# Tuning an antibody Fv against ADP-ribosylation/crystallin J1

The target, ADP-ribosylation/crystallin J1: MKSDRTAQTPPTTTLWRPTGPQELALVEAADWRAWPPRLPEQPIFYPVLNEDYAIRIARDWNVPASGVGYVTRFEADTAFLARYPVQQAGGRTILELWVPAEELGEFNRHIVGRIEVVHEFRPQS

The starting antibody Fv: VH: EVQLVQSGAEVKKPGSSVKVSCKASKGSEEDYSDSWVRQAPGQGLEWMGVIFPLFGTTNYAQKFQGRVTITADESTSTAYMELSSLRSEDTAVYYCARTYGVPRAFFSWGQGTLVTVSS VL: NFMLTQPHSVSESPGKTVTISCTRSSGSITDSSVQWYQQRPGSAPTTVIYITKRRLSGVPDRFSGSIDSSSNSASLTISGLKTEDEADYYCQSNDDDNDEIVFGGGTKLTVL

In silico complex, binder last:
């Protein structure tokens, strides 16, 4: 009956999120395990599926907007992510998931391990 | 709560071009894309195309391919739509509309710009 | 590639419930999310529903969105109709194969 008690770690999918210093401080305050709730005008949390896409946003968007851009990386349960179809614009390298703001709490519970900073960009020096 | 403010109404002759601007009231903390949508008098909404400024990528509806050009100036937070070879059936209200990330749902709409094409 | 078909008009009395359908002509309605916009006369559209059934902040909970795979359609349901709900309503989805955004033809809702 409950014979399926496989001890294997469930599959995970690598996700990236470019971000600025304010959001990152809240991630740090959550012990690197959760993304903060969205602001009222931000109905979508969208992590991205390609590191190069995240790098480009952090370098070319977050740096001008906030003075510094970060790329974070994290793992999430692949089975859970199946509820969010991949959103694509103009090619295979512009891929993201759309997580409604009200589902972010549940999404956070399916993050495996810690959210890690893997790149940091600043104005050219 | 980004406000999109468009340029004023225009009257144009057939065969000419029009360029409508759409300025965001403040910068965005996340990347965005801007679409242009028109509505002829008494008619429905018609998507014309989109620009994704980070990549400089545009995509135009097949109907408008060759006549529409969408551009953006990130330094002024302004997008532009230019429609050439105007005809009387191009008389419409032209809206800009913004999404964040890839273009899916529009969360902000400009007030609209009436373009009248008449001889 | 595909079209979204809406009824041209619907009408209903205050306090009643109306459903506006949005039928996809080819491919599955579930292939992309469906959005709903409200446009009052003389005004720009405003967003009511995104990602098929999520209300934008400030939209009353009497507005709801749903999907029916068997009829290949999405629906906007407005309960407890008020005269202020009188407007044109448009569904919208994405044609990912052609990278285009597709609107339905629009539905005029009259509250009598």
């Amino acid at each position: 009956m409950k014979s399926d008690r496989t001890a294997q770690t469930p599959p995970t999918t690598t996700l990236w999120r470019p971000t600025g210093p304010q959001e990152l401080a809240l991630v740090e305050a959550a012990d690197w395990r959760a993304w903060p709730p969205r602001l009222p005008e931000q109905p979508i949390f969208y992590p991205v599926l390609n590191e190069d896409y995240a790098i480009r946003i952090a370098r070319d968007w977050n740096v001008p907007a906030s003075g510094v851009g970060y790329v974070t990386r994290f793992e999430a349960d692949t089975a859970f992510l199946a509820r969010y179809p991949v959103q694509q614009a103009g090619g295979r390298t512009i891929l993201e998931l759309w997580v409604p703001a009200e589902e972010l709490g549940e999404f956070n519970r399916h993050i495996v391990g810690r959210i890690e900073v893997v790149h940091e960009f600043r104005p050219q020096s | 709560e980004v406000q999109l403010v468009q340029s004023g109404a225009e009257v144009k002759k057939p065969g000419s071009s029009v360029k409508v601007s759409c300025k965001a009231s403040k910068g965005s903390e996340e990347d965005y894309s801007d679409s242009w949508v028109r509505q002829a008098p008494g008619q429905g909404l018609e998507w014309m195309g989109v620009i994704f400024p980070l990549f400089g990528t545009t995509n135009y509806a097949q109907k408008f391919q060759g006549r529409v050009t969408i551009t953006a100036d990130e330094s002024t937070s302004t997008a532009y739509m230019e429609l050439s070879s105007l005809r009387s059936e191009d008389t419409a209200v032209y809206y800009c509309a913004r999404t964040y990330g890839v273009p899916r749902a529009f969360f902000s709409w400009g007030q609209g710009t009436l373009v009248t094409v008449s001889s | 590639n595909f079209m979204l078909t809406q009824p041209h008009s619907v009408s209903e009395s205050p306090g009643k419930t109306v459903t506006i359908s949005c039928t996809r002509s080819s491919g599955s309605i579930t292939d992309s999310s469906v959005q709903w916009y409200q446009q009052r006369p003389g005004s720009a559209p405003t967003t009511v529903i995104y990602i098929t059934k999520r209300r934008l902040s400030g939209v009353p909970d009497r507005f709801s969105g749903s999907i029916d795979s068997s009829s290949n359609s999405a629906s906007l349901t407005i309960s407890g109709l008020k005269t202020e709900d009188e407007a044109d309503y448009y569904c919208q989805s994405n044609d990912d194969d052609n990278d285009e955004i597709v609107f339905g033809g629009g539905t005029k809702l009259t509250v009598l």

The structures here were modeled, so every effect on binding is a prediction rather than a measurement.

## Round 1: L:Y50I

Isoleucine replaced L:Y50, a framework tyrosine that rested against the target's I44. (H: and L: mark the antibody's heavy and light chains, each numbered sequentially; target residues have no prefix.)

The swap was predicted to be severely damaging. No reliable binding pose emerged, perhaps because the shorter, branched side chain could not cover I44 as the flat ring had.

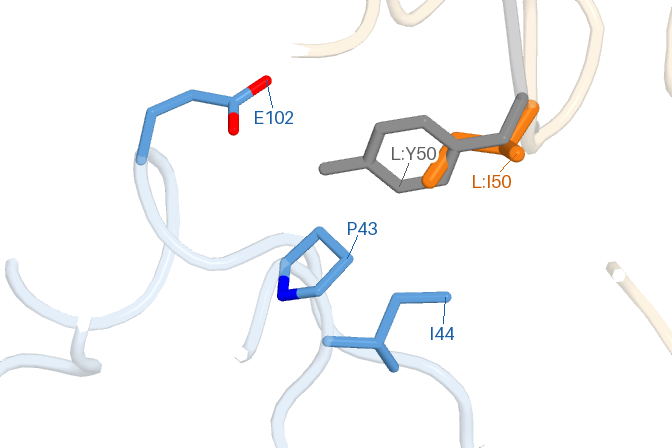
L:Y50I near P43, I44 and E102, with the old side chain in gray, the new one in orange and target residues in blue. In every panel, a dashed line is a polar contact in that particular model; some don't hold up in repeat predictions, and the text doesn't count them.

## Round 2: H:V102N

In CDR-H3, H:V102 nestled among Q87, Q88, A89 and E96, and its backbone hydrogen-bonded to E96. Changing it to asparagine was predicted to do heavy damage. The antibody could no longer be placed with confidence. A polar amide probably loses more by shedding water than it recovers in this snug site.

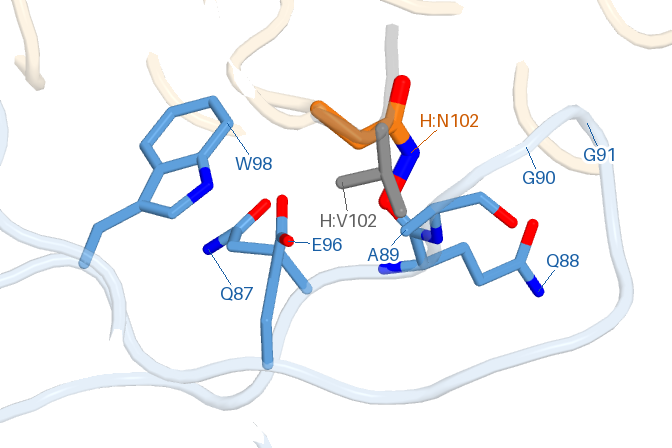
H:V102N among Q87, Q88, A89 and E96.

## Round 3: L:R54Y

Tyrosine took the place of L:R54, a CDR-L2 arginine that lay against P100 and formed a salt bridge with E103. The predicted effect was damaging, and the pose became uncertain. Tyrosine has no positive charge to offer E103, which likely explains the loss.

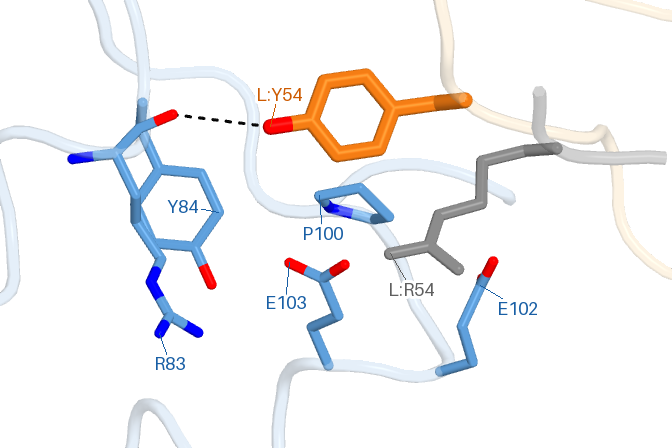
L:R54Y beside P100, E102 and E103.

## Round 4: H:V102T

This round put threonine at H:V102, the valine touching Q87, Q88, A89 and E96. The swap came out as strongly damaging in the prediction, with no dependable pose. Threonine keeps roughly valine's shape but trades a methyl for a hydroxyl, suggesting that shape alone is insufficient and the side chain must be nonpolar.

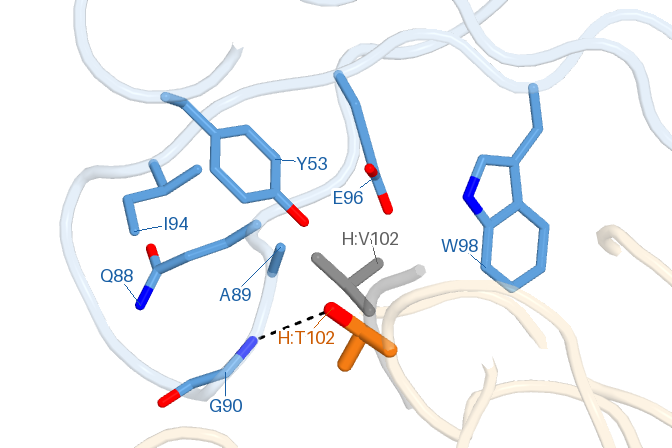
H:V102T with Q88, A89, I94 and E96.

## Round 5: H:S28P

H:S28, a CDR-H1 serine in contact with W61, became proline. Predicted binding was badly damaged, and the complex could not be modeled confidently. Proline restricts the backbone and removes its amide hydrogen, so it may have bent the loop away from W61.

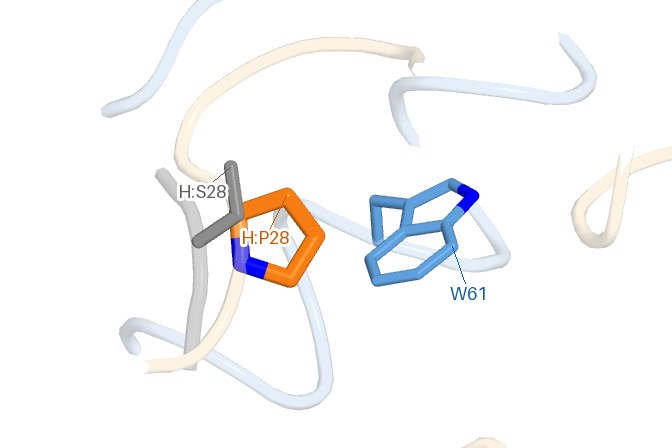
H:S28P next to W61.

## Round 6: H:P103V

The CDR-H3 proline H:P103 only grazed A89. Valine in its place was predicted to be highly damaging and gave no trustworthy pose. So faint a contact does not explain the result, though a branched side chain might have distorted the loop beside H:V102.

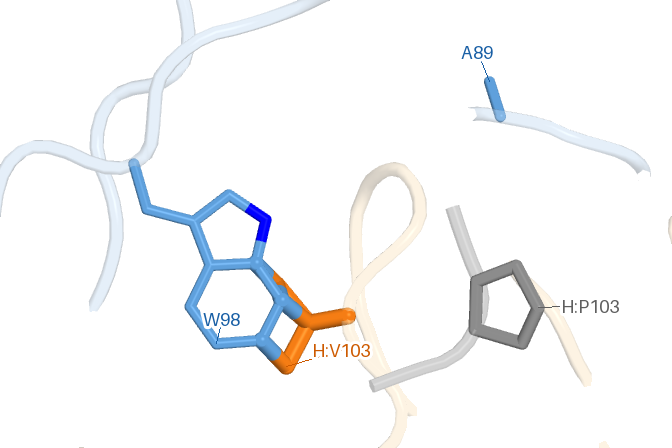
H:P103V near A89 and W98.

## Round 7: H:Y100F

H:Y100 in CDR-H3 made only glancing contact with Y46, E96 and W98, and a swap to phenylalanine removed its hydroxyl. This was predicted to be advantageous, and the variant replaced the starting design as the current lead.

The new ring packed against P43 and Y46, while H:R104 and L:D96 both gained contact with Q88. Without a hydroxyl to accommodate, the ring could probably settle closer to the nonpolar faces of P43 and Y46.

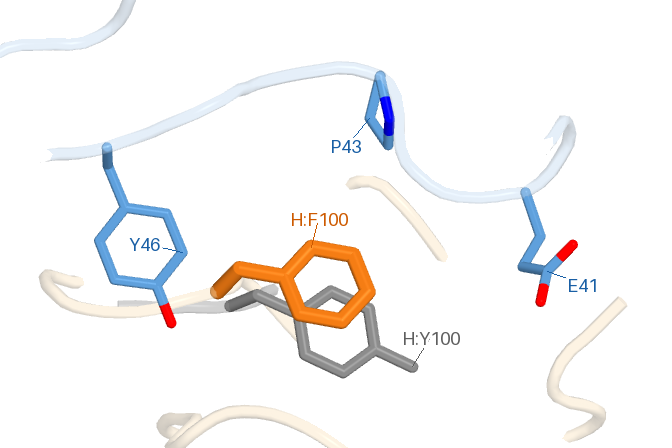
H:Y100F alongside E41, P43 and Y46.

## Round 8: H:V102Q

In the current lead, H:V102 touched I94 as well as Q87, Q88, A89 and E96. Glutamine here was predicted to be very damaging, leaving no convincing pose. It is both longer and more polar than valine, and together with asparagine and threonine it pointed to a site that rejects polar groups.

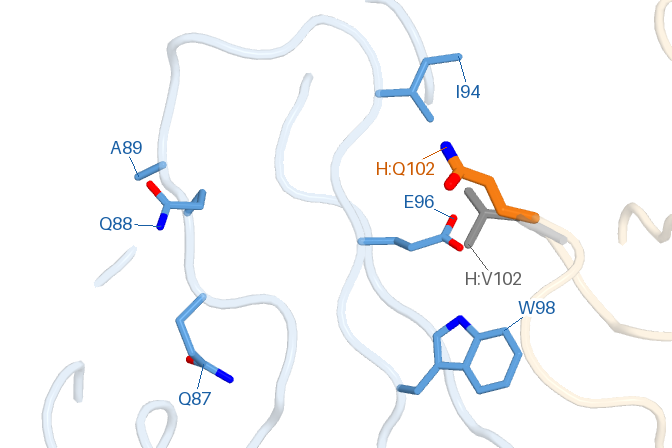
H:V102Q surrounded by Q87, Q88, A89, I94 and E96.

## Round 9: H:L54W

Tryptophan replaced H:L54, a CDR-H2 leucine lying against the helical residues R56, I57 and D60. The swap was predicted to be tolerated, with essentially no change, so the current lead kept leucine.

The larger ring retained I57 and D60 and reached Y53 and W61, but gave up R56. Elsewhere, H:E29 met L39 and H:E30 gained a hydrogen bond to Y46, while H:V102 lost Q88. There seemed to be room for the bulk, with gains and losses roughly canceling.

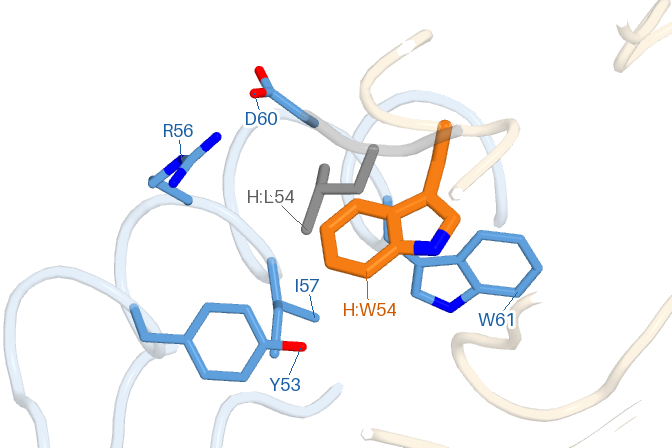
H:L54W against Y53, R56, I57, D60 and W61.

## Round 10: H:S28M

H:S28, the serine beside W61, was changed to methionine. The prediction showed severe damage and no settled pose. Methionine lacks proline's backbone restriction, so the two results together suggested that this spot favors a small, polar residue.

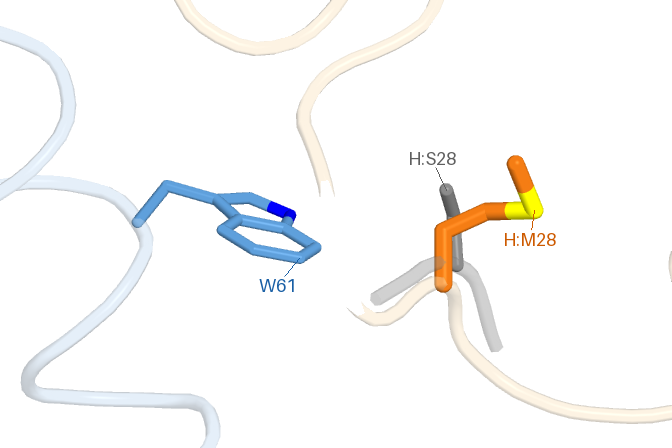
H:S28M beside W61.

## Round 11: H:D31N

H:D31 in CDR-H1 hydrogen-bonded to Y46 through both backbone and side chain, bonded to Y53, and leaned on I57 and W61. Swapping it for asparagine was predicted to be highly damaging. The pose became unreliable, and the contacts do not explain why so similar a residue fared so poorly. Its amide may have mismatched the local hydrogen-bond geometry.

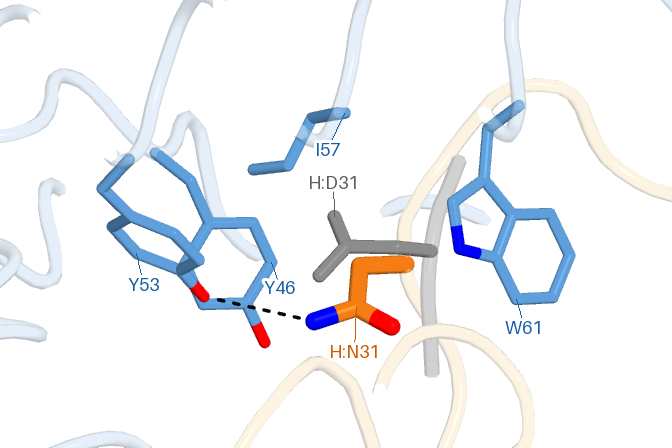
H:D31N with Y46, Y53, I57 and W61.

## Round 12: L:I51E

Glutamate replaced L:I51, a CDR-L2 isoleucine packed against P85 and W98. Heavy damage to binding was predicted, and the antibody's placement was left in doubt. The likely cost was pressing a charge against two largely nonpolar rings.

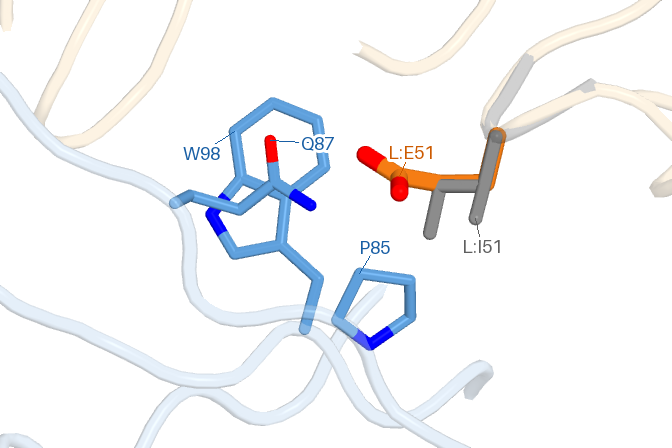
L:I51E, laid onto the earlier design's pose, near P85, Q87 and W98.

## Round 13: H:D31P

Proline went in at H:D31, the aspartate bonded to Y46 and Y53 and touching I57 and W61. This was predicted to be severely damaging, with no credible pose. Proline's side chain cannot hydrogen-bond, and its ring may also have pulled the backbone out of line with Y46.

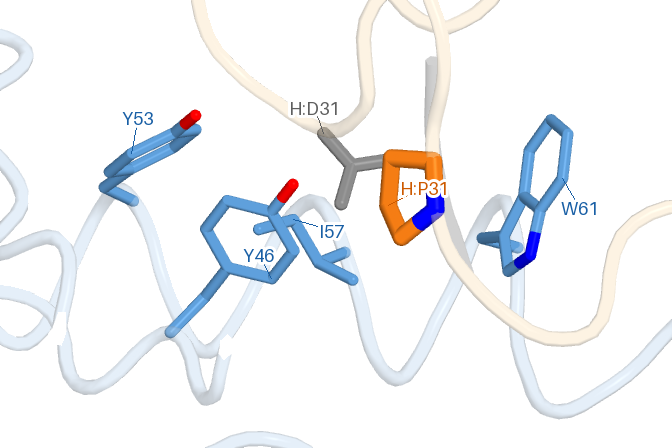
H:D31P near Y46, Y53, I57 and W61.

## Round 14: H:P103G

H:P103, still just brushing A89, became glycine. The change was predicted to be advantageous and joined H:F100 in the current lead.

Glycine itself only skimmed Q87, E96 and W98. Its neighbor H:R104, however, gained a backbone hydrogen bond to Q87 while losing its packing against Q87, Q88 and W98. Given the damage from valine, the benefit probably came from backbone freedom and minimal bulk, which let the loop resettle.

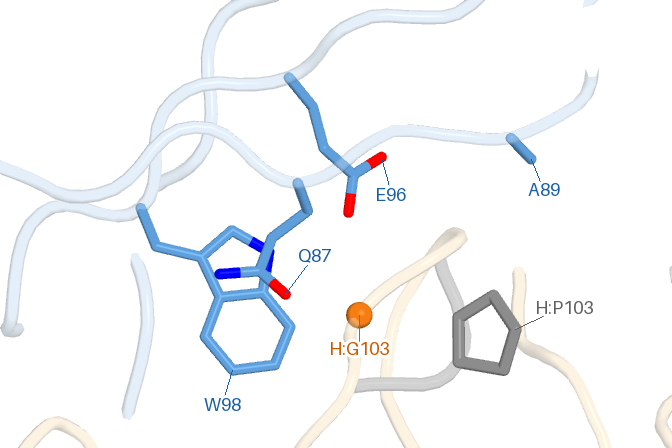
H:P103G with Q87, A89, E96 and W98.

## Round 15: H:D31T

In the current lead, H:D31 still bonded to Y46 and touched W61, but sat near the like charge of E96. Threonine at this position was predicted to be advantageous, and the swap was kept.

H:T31 preserved the backbone and side-chain bonds to Y46 and packed against both I57 and W61. The backbones of H:S28 and H:E29 gained hydrogen bonds to W61, although H:E30 lost its salt bridge to R38. Relief of repulsion may have helped, but neutral asparagine had been damaging in an earlier lead. Threonine's pairing of a hydroxyl for bonding with a methyl for packing therefore probably mattered too.

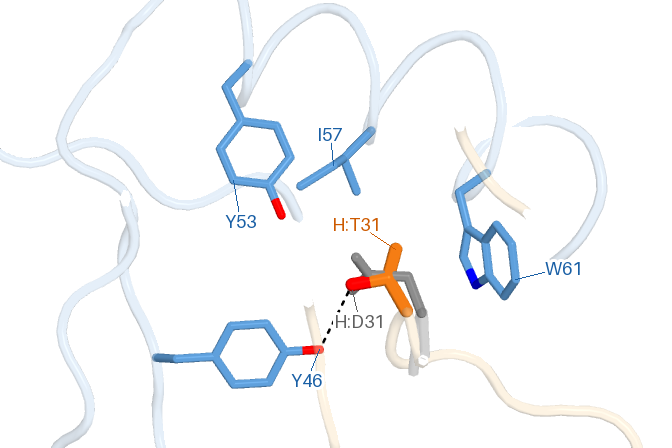
H:D31T among Y46, Y53, I57 and W61.

## The final design

The best design carried H:Y100F, H:P103G and H:D31T, a combination predicted to be strongly advantageous over the start.

Its sequence: VH: EVQLVQSGAEVKKPGSSVKVSCKASKGSEETYSDSWVRQAPGQGLEWMGVIFPLFGTTNYAQKFQGRVTITADESTSTAYMELSSLRSEDTAVYYCARTFGVGRAFFSWGQGTLVTVSS VL: NFMLTQPHSVSESPGKTVTISCTRSSGSITDSSVQWYQQRPGSAPTTVIYITKRRLSGVPDRFSGSIDSSSNSASLTISGLKTEDEADYYCQSNDDDNDEIVFGGGTKLTVL

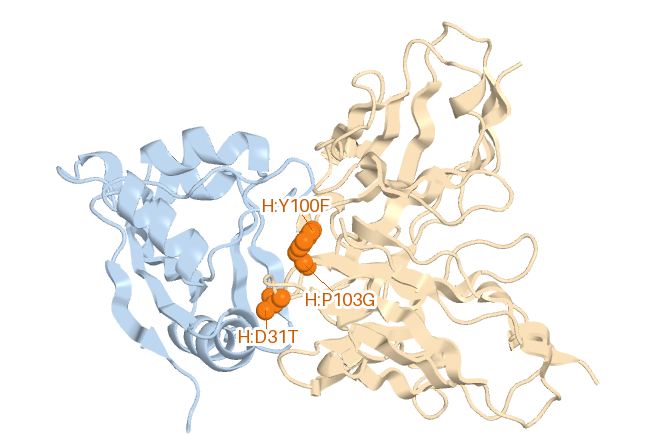
The final complex, with the target in pale blue, the antibody in pale orange and the side chains changed from the start as orange spheres.

## What this target wants from a binder

The predictions favor a nonpolar core: valine at H:102 against Q87, Q88, A89, I94 and E96, phenylalanine at H:100 against P43 and Y46, tyrosine's ring at L:50 on I44, and isoleucine at L:51 on P85 and W98. At H:54, either leucine or tryptophan suits the helix around I57. H:F55 and H:F107 add modeled aromatic packing, though neither was varied.

Around that core, they favor threonine at H:31 for Y46, a small serine at H:28 beside W61, a positive charge at L:54 facing E103, and a flexible glycine at H:103.

They argue against polar side chains at H:102, a negative charge at L:51, and giving up the ring at L:50 or the salt bridge at L:54. The other swaps to avoid are proline or methionine at H:28, proline or asparagine at H:31, and valine at H:103.